The target is a DUF952 domain-containing protein from Rhodobacterales.

Target sequence: MRIYKILRAEEWAALEGAGETPGAPIDVADGYVHFSTAAQAAETAAKYFAGVDGLVLAAMDANALGDALKWEVSRGGDKFPHLYGPLRRADVIWHAPLPVKDGAHVFPEGM

Starting binder: QTAEEIEKEILEKYREAFKKAKNSKEFDAVYASFQEYVLSHGPKGYAVLLKLMKELVPEALAKIKKEYEQ

Backbone model:
């Protein structure tokens, strides 16, 4: 199953330079990396990244992450993918810019 | 400059700034500055990023949540 992480430009740069990242501040504080499904990604962008330029959308397969990836109930009662470990550059299948147009982020086709 | 020296330098530079952030706007500004500064040290900065975040971020972020809950 395909899952997604929205990263700030500096966070993506750190992932590329180090080969892994602990995630965003909230990921470090919570102790796991927050991900989204395709159905969850647009709401995540609207709630937490409204108007933010330079975002990168990174795609991974949940199955490739093994037992460290857990599906847990979070805000709103839905299950969200949580990674109990670092996000690794080698696990990113593809990445794309997530630009702002007309007040919303534009997601790539084929998610 | 060794990774250990970089770690100490960045901790000293940012510890008080993270502690003083009173809301998400201030926190985000400190975080952006911190991340840029870590990246400017190249591979050695990247090597200590997780340790630095674990030292600086959880307490600072928890304080912001506490202010919202009051």

All structures and outcomes here are computed, not measured, with each effect judged by comparing predicted interfaces.

## Variant 1

Problem: What does the loop replacement E69G do to the starting binder?

Solution: It ranks better and becomes the template, the design that further replacements build on. Neither glutamate nor glycine holds a contact here. Elsewhere, binder D28 gains a salt bridge to target R8 and binder L50 meets target V28, so the benefit may be indirect.

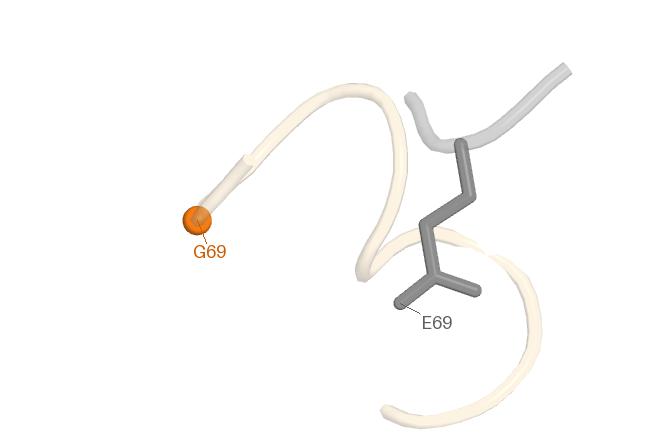
E69G, with the old binder overlaid on the new pose and no target residue near enough to draw; close-ups show old side chains gray, new ones orange and target residues blue. Dashes in these pictures mark polar contacts in a single prediction; the text follows the consensus of the predictions, so the two can differ.

## Variant 2

Problem: How does M53K, in binder helix 3, fare?

Solution: It ranks far worse. Methionine lies against target P25 and V28, whereas the variant has no reliable pose. Burying a charge against these nonpolar residues is probably costly.

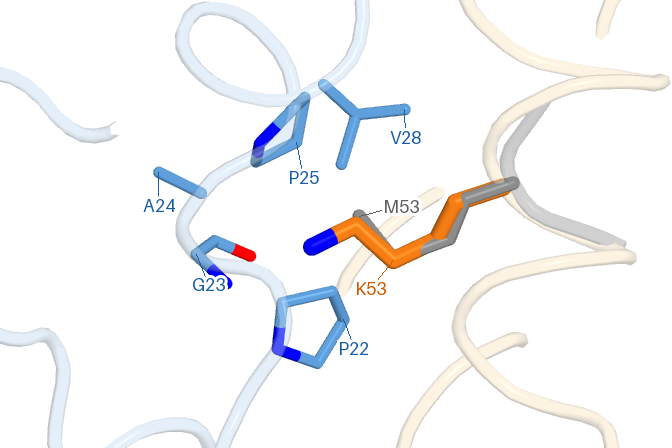
M53K overlaid on the template's pose, near target P22, P25 and V28.

## Variant 3

Problem: Does L49I, in helix 3, make a difference?

Solution: It is predicted to bind worse. Leucine touches target P22, but isoleucine, branching nearer the backbone, seemingly cannot reach it. Binder L50 also loses target V28, although binder K65 gains target I26.

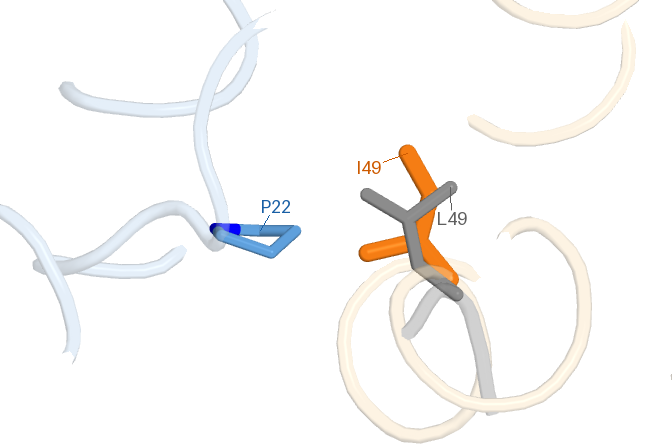
L49I beside target P22.

## Variant 4

Problem: What follows from Y46R, in helix 3?

Solution: The variant scores far below the template. Tyrosine covers target A18, E20, T21 and P22; arginine keeps only A18, and binder L49 loses target P22. A flexible, charged chain appears to suit this patch poorly.

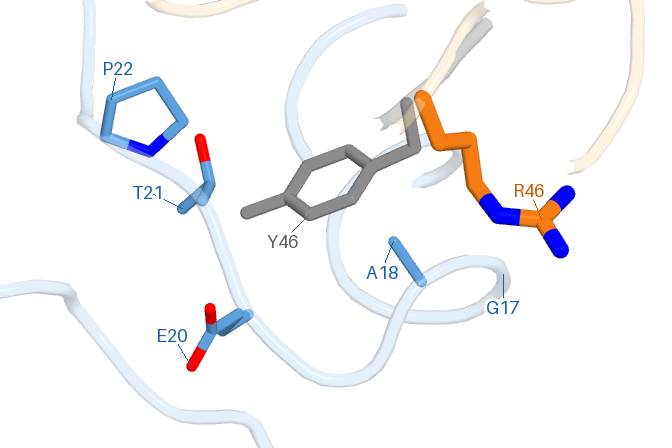
Y46R with target A18, E20, T21 and P22.

## Variant 5

Problem: How does Q35Y+L39P+Y46F+L61Q, spanning helices 2 and 3, rank?

Solution: Far worse, with no dependable pose. In the template, binder Q35 hydrogen-bonds to the backbone of target E10, binder L39 meets target A14, and binder L61 covers target P25 and I26. Proline may distort helix 2 and glutamine may weaken nonpolar packing, but no replacement is isolated.

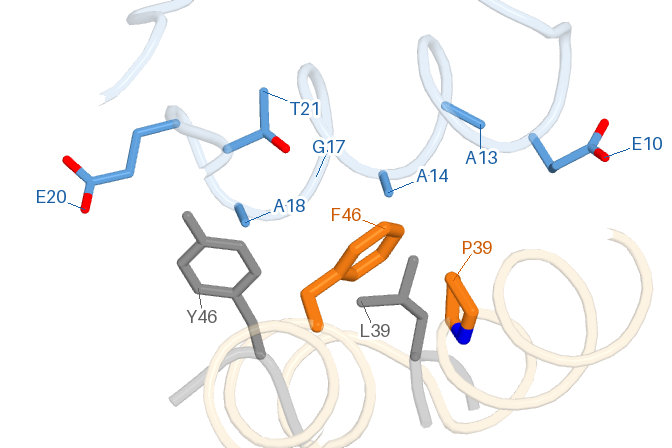
Y46F and L39P near target E10, A14, A18 and T21.

## Variant 6

Problem: What is the effect of Q35H+L50P+P58K, in the same helices?

Solution: It is predicted to be deleterious. Binder H35 still touches target E10 but lacks glutamine's hydrogen bond. Binder P50 keeps target P22 without V28, and binder K58 only grazes target A29, where proline sat snugly. Any of these losses could contribute.

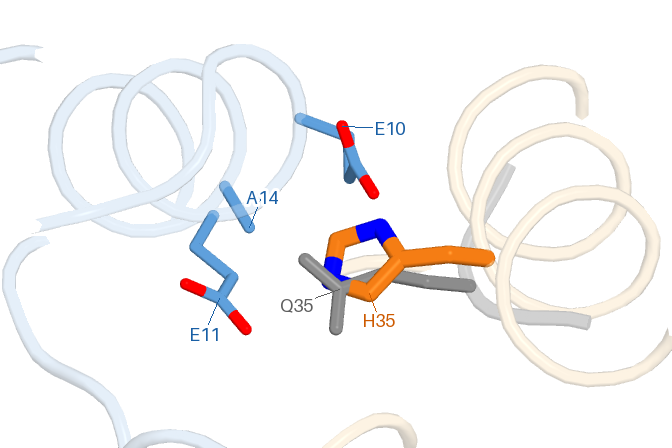
Q35H with target E10, E11 and A14.

## Variant 7

Problem: Where does L61Y, in helix 3, score?

Solution: Below the template. Tyrosine retains leucine's contacts with target P25 and I26 and adds A29, but binder L49 and L50 lose target P22 and V28, respectively. The ring may shift the helix in this template.

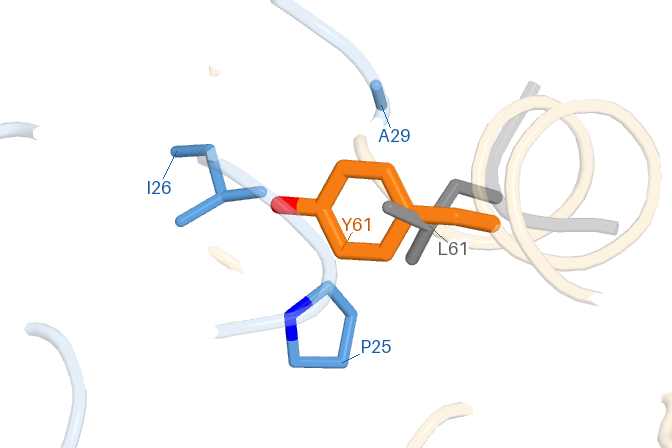
L61Y with target P25, I26 and A29.

## Variant 8

Problem: What happens with F27N, in helix 2?

Solution: It is predicted to bind far worse. Phenylalanine rests on target P25, and with asparagine the binder cannot be placed confidently. Aromatic rings pair well with proline, a role that a small polar amide probably cannot fill.

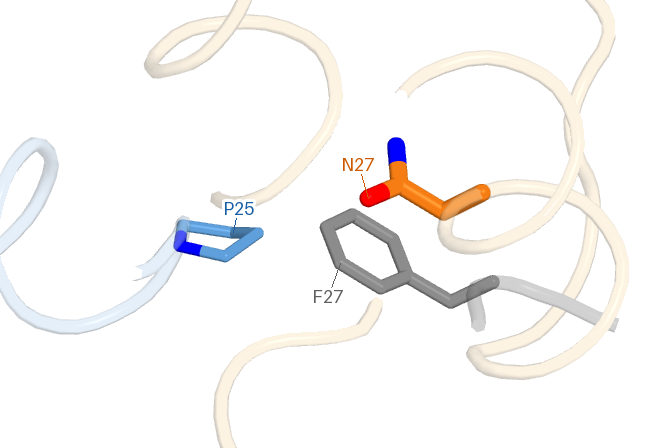
F27N beside target P25.

## Variant 9

Problem: How does M53Y, in helix 3, compare with the template?

Solution: It ranks far worse, and its pose is uncertain. Since lysine also fares badly, the space against target P25 and V28 seems to favor a side chain that is both nonpolar and pliable.

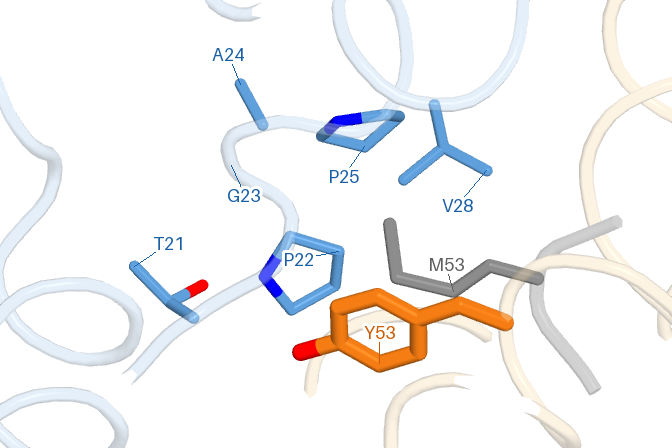
M53Y near target P22, P25 and V28.

## Variant 10

Problem: What does F27Y+Y46F+L50M do across helices 2 and 3?

Solution: It scores far below the template, without a trustworthy pose. These conservative replacements alter side chains that meet target P25, the A18 to P22 stretch, and V28. The fit there may be exacting, but no single cause can be assigned.

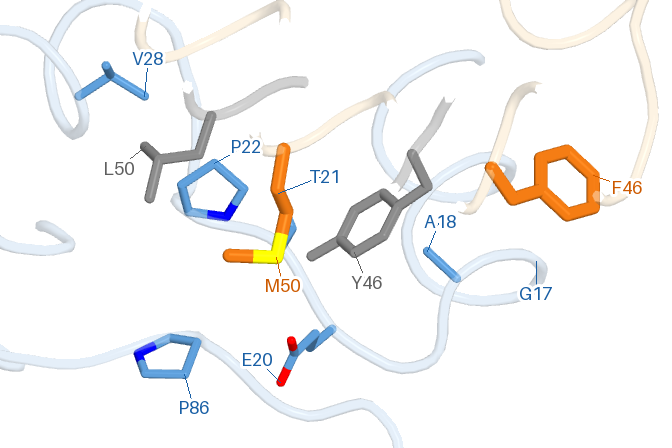
Y46F and L50M near target A18, T21, P22 and V28.

## Variant 11

Problem: What does A32S+E36N+Y46L do in those helices?

Solution: It is predicted to be beneficial and becomes the template. Binder S32 and N36 both hydrogen-bond to target E10, which alanine only brushed and glutamate may have repelled. Binder L46 settles on target A14, G17 and A18, leaving E20, T21 and P22. The credit belongs to the set.

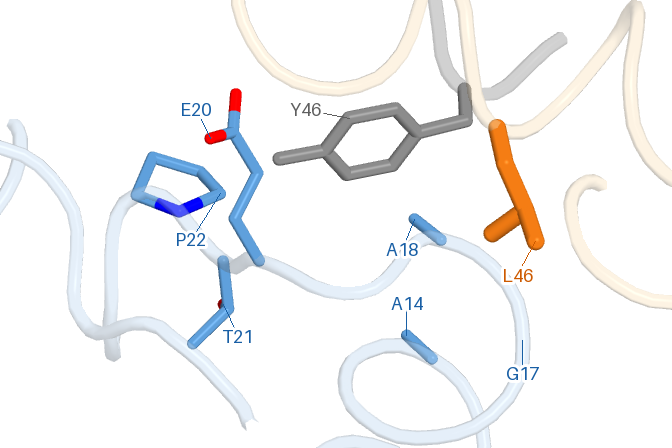
Y46L with target A14, G17, A18 and P22.

## Variant 12

Problem: How does D28V+S32A+L39M, all in helix 2, fare?

Solution: It ranks far worse. Valine removes the salt bridge to target R8, and binder positions 32 and 36 lose their hydrogen bonds to target E10. Methionine keeps only target A14, where leucine also reached E10 and A13. Both polar and packing losses plausibly matter.

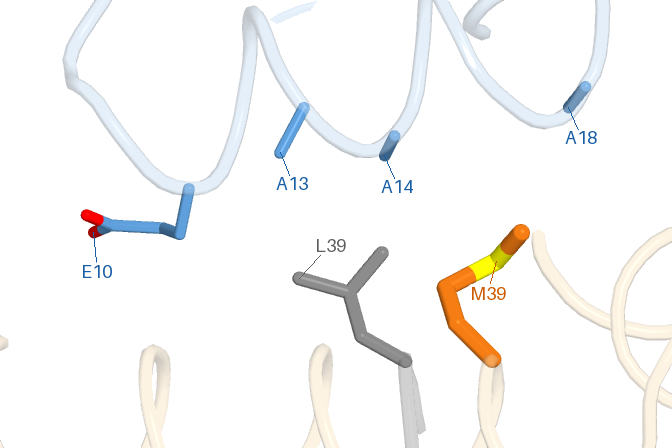
L39M near target E10, A13, A14 and A18.

## Variant 13

Problem: What is expected of Y31L+L50E+M53K+K54M, in helices 2 and 3?

Solution: It is predicted to bind far worse, and no convincing pose emerges. Leucine cannot reproduce binder Y31's hydrogen bond to target E11, while positions 50 and 53 put charges where the template meets target P22, P25 and V28. M53K, damaging alone earlier, may be explanation enough.

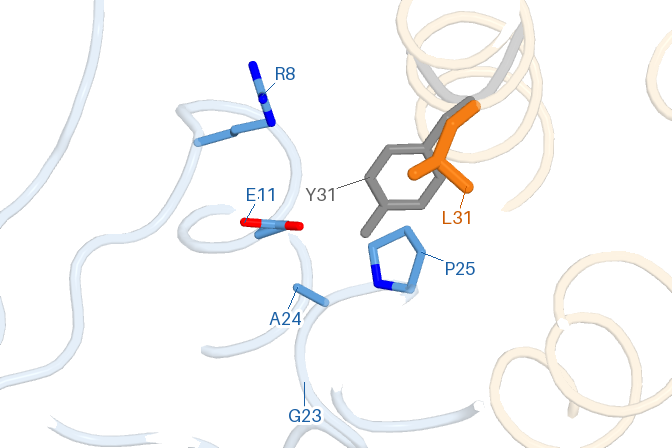
Y31L overlaid on the template's pose, near target R8, E11 and P25.

## Variant 14

Problem: Where does L50A, in helix 3, score?

Solution: Far above the template, which it replaces. Like leucine, alanine touches target P22. Binder P58, L61 and K65 gain packing against target V28, A29 and I26, respectively, though binder L46 loses target A18. The smaller side chain probably lets the helix seat more closely.

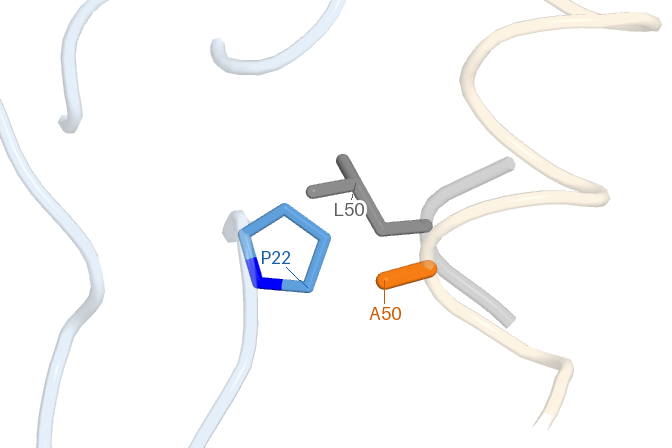
L50A beside target P22.

## Variant 15

Problem: What does L61W change in helix 3?

Solution: It is predicted to be neutral, so the template stays. Tryptophan covers target P25, I26 and A29, as leucine now does. Binder K65 loses target I26 and a salt bridge to target D30, while binder Y68 replaces Q70 against target Y48. These shifts may balance out.

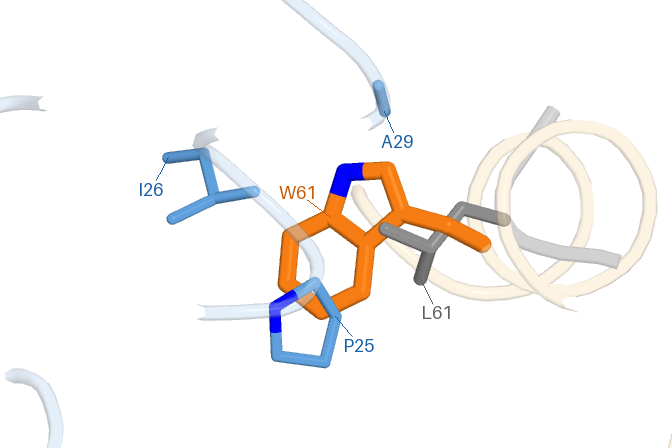
L61W with target P25, I26 and A29.

## Variant 16

Problem: How does Q35M+K54H+L61Y+A62N, across helices 2 and 3, rank?

Solution: Better, and it becomes the template. Binder M35 reaches target E11 as well as E10, and binder H54 leans on target V28, which lysine only skimmed. Binder Y61 keeps leucine's partners, binder N62 grazes target A29, and binder K65 loses target I26 and D30. L61Y alone ranked worse earlier, so either the changed template accommodates it or its companions compensate.

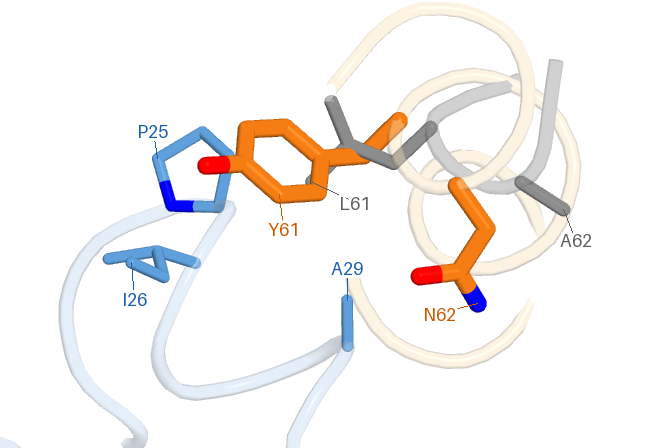
L61Y and A62N with target P25, I26 and A29.

## Variant 17

Problem: What is the effect of S32N, in helix 2?

Solution: It scores about level with the template and is not kept. By now serine makes only glancing contact with target E10, as does asparagine. Binder Y31 gains packing against target R8 without evident benefit.

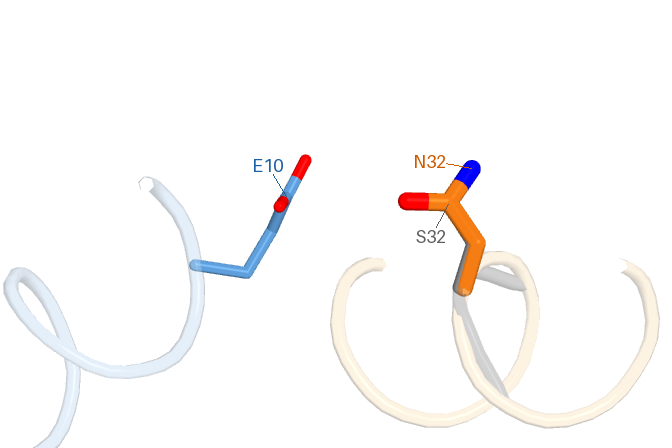
S32N beside target E10.

## What the target favors

Variant 16 is the best design and ranks far better than the start, with a confidently predicted interface. It carries A32S+Q35M+E36N+Y46L+L50A+K54H+L61Y+A62N+E69G.

Final binder: QTAEEIEKEILEKYREAFKKAKNSKEFDAVYSSFMNYVLSHGPKGLAVLAKLMHELVPEAYNKIKKEYGQ

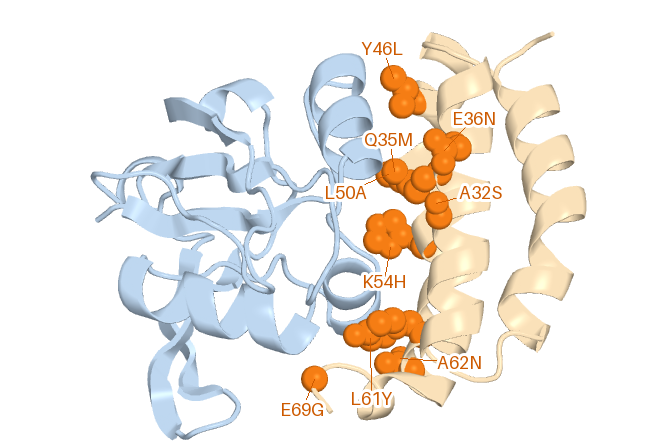
The final complex, with the target pale blue, the binder pale orange and side chains that differ from the start as orange spheres.

The predictions favor largely nonpolar cover over target P25, I26, V28 and A29, supplied by the binder's aromatic F27, pliable M53, V57, P58 and a leucine or aromatic residue at 61, with H54 alongside. They prefer a small alanine at binder position 50 against target P22, and support leucines at 39 and 46 over target A13, A14 and G17.

The target's charged residues appear to want polar partners: binder Y31 for target E11, binder N36 for target E10, and possibly binder D28 for target R8, although that evidence comes from combined replacements.

The predictions disfavor lysine or tyrosine at binder position 53, asparagine at 27, arginine at 46 and isoleucine at 49. Less certainly, they also argue against new prolines within the contacting helices.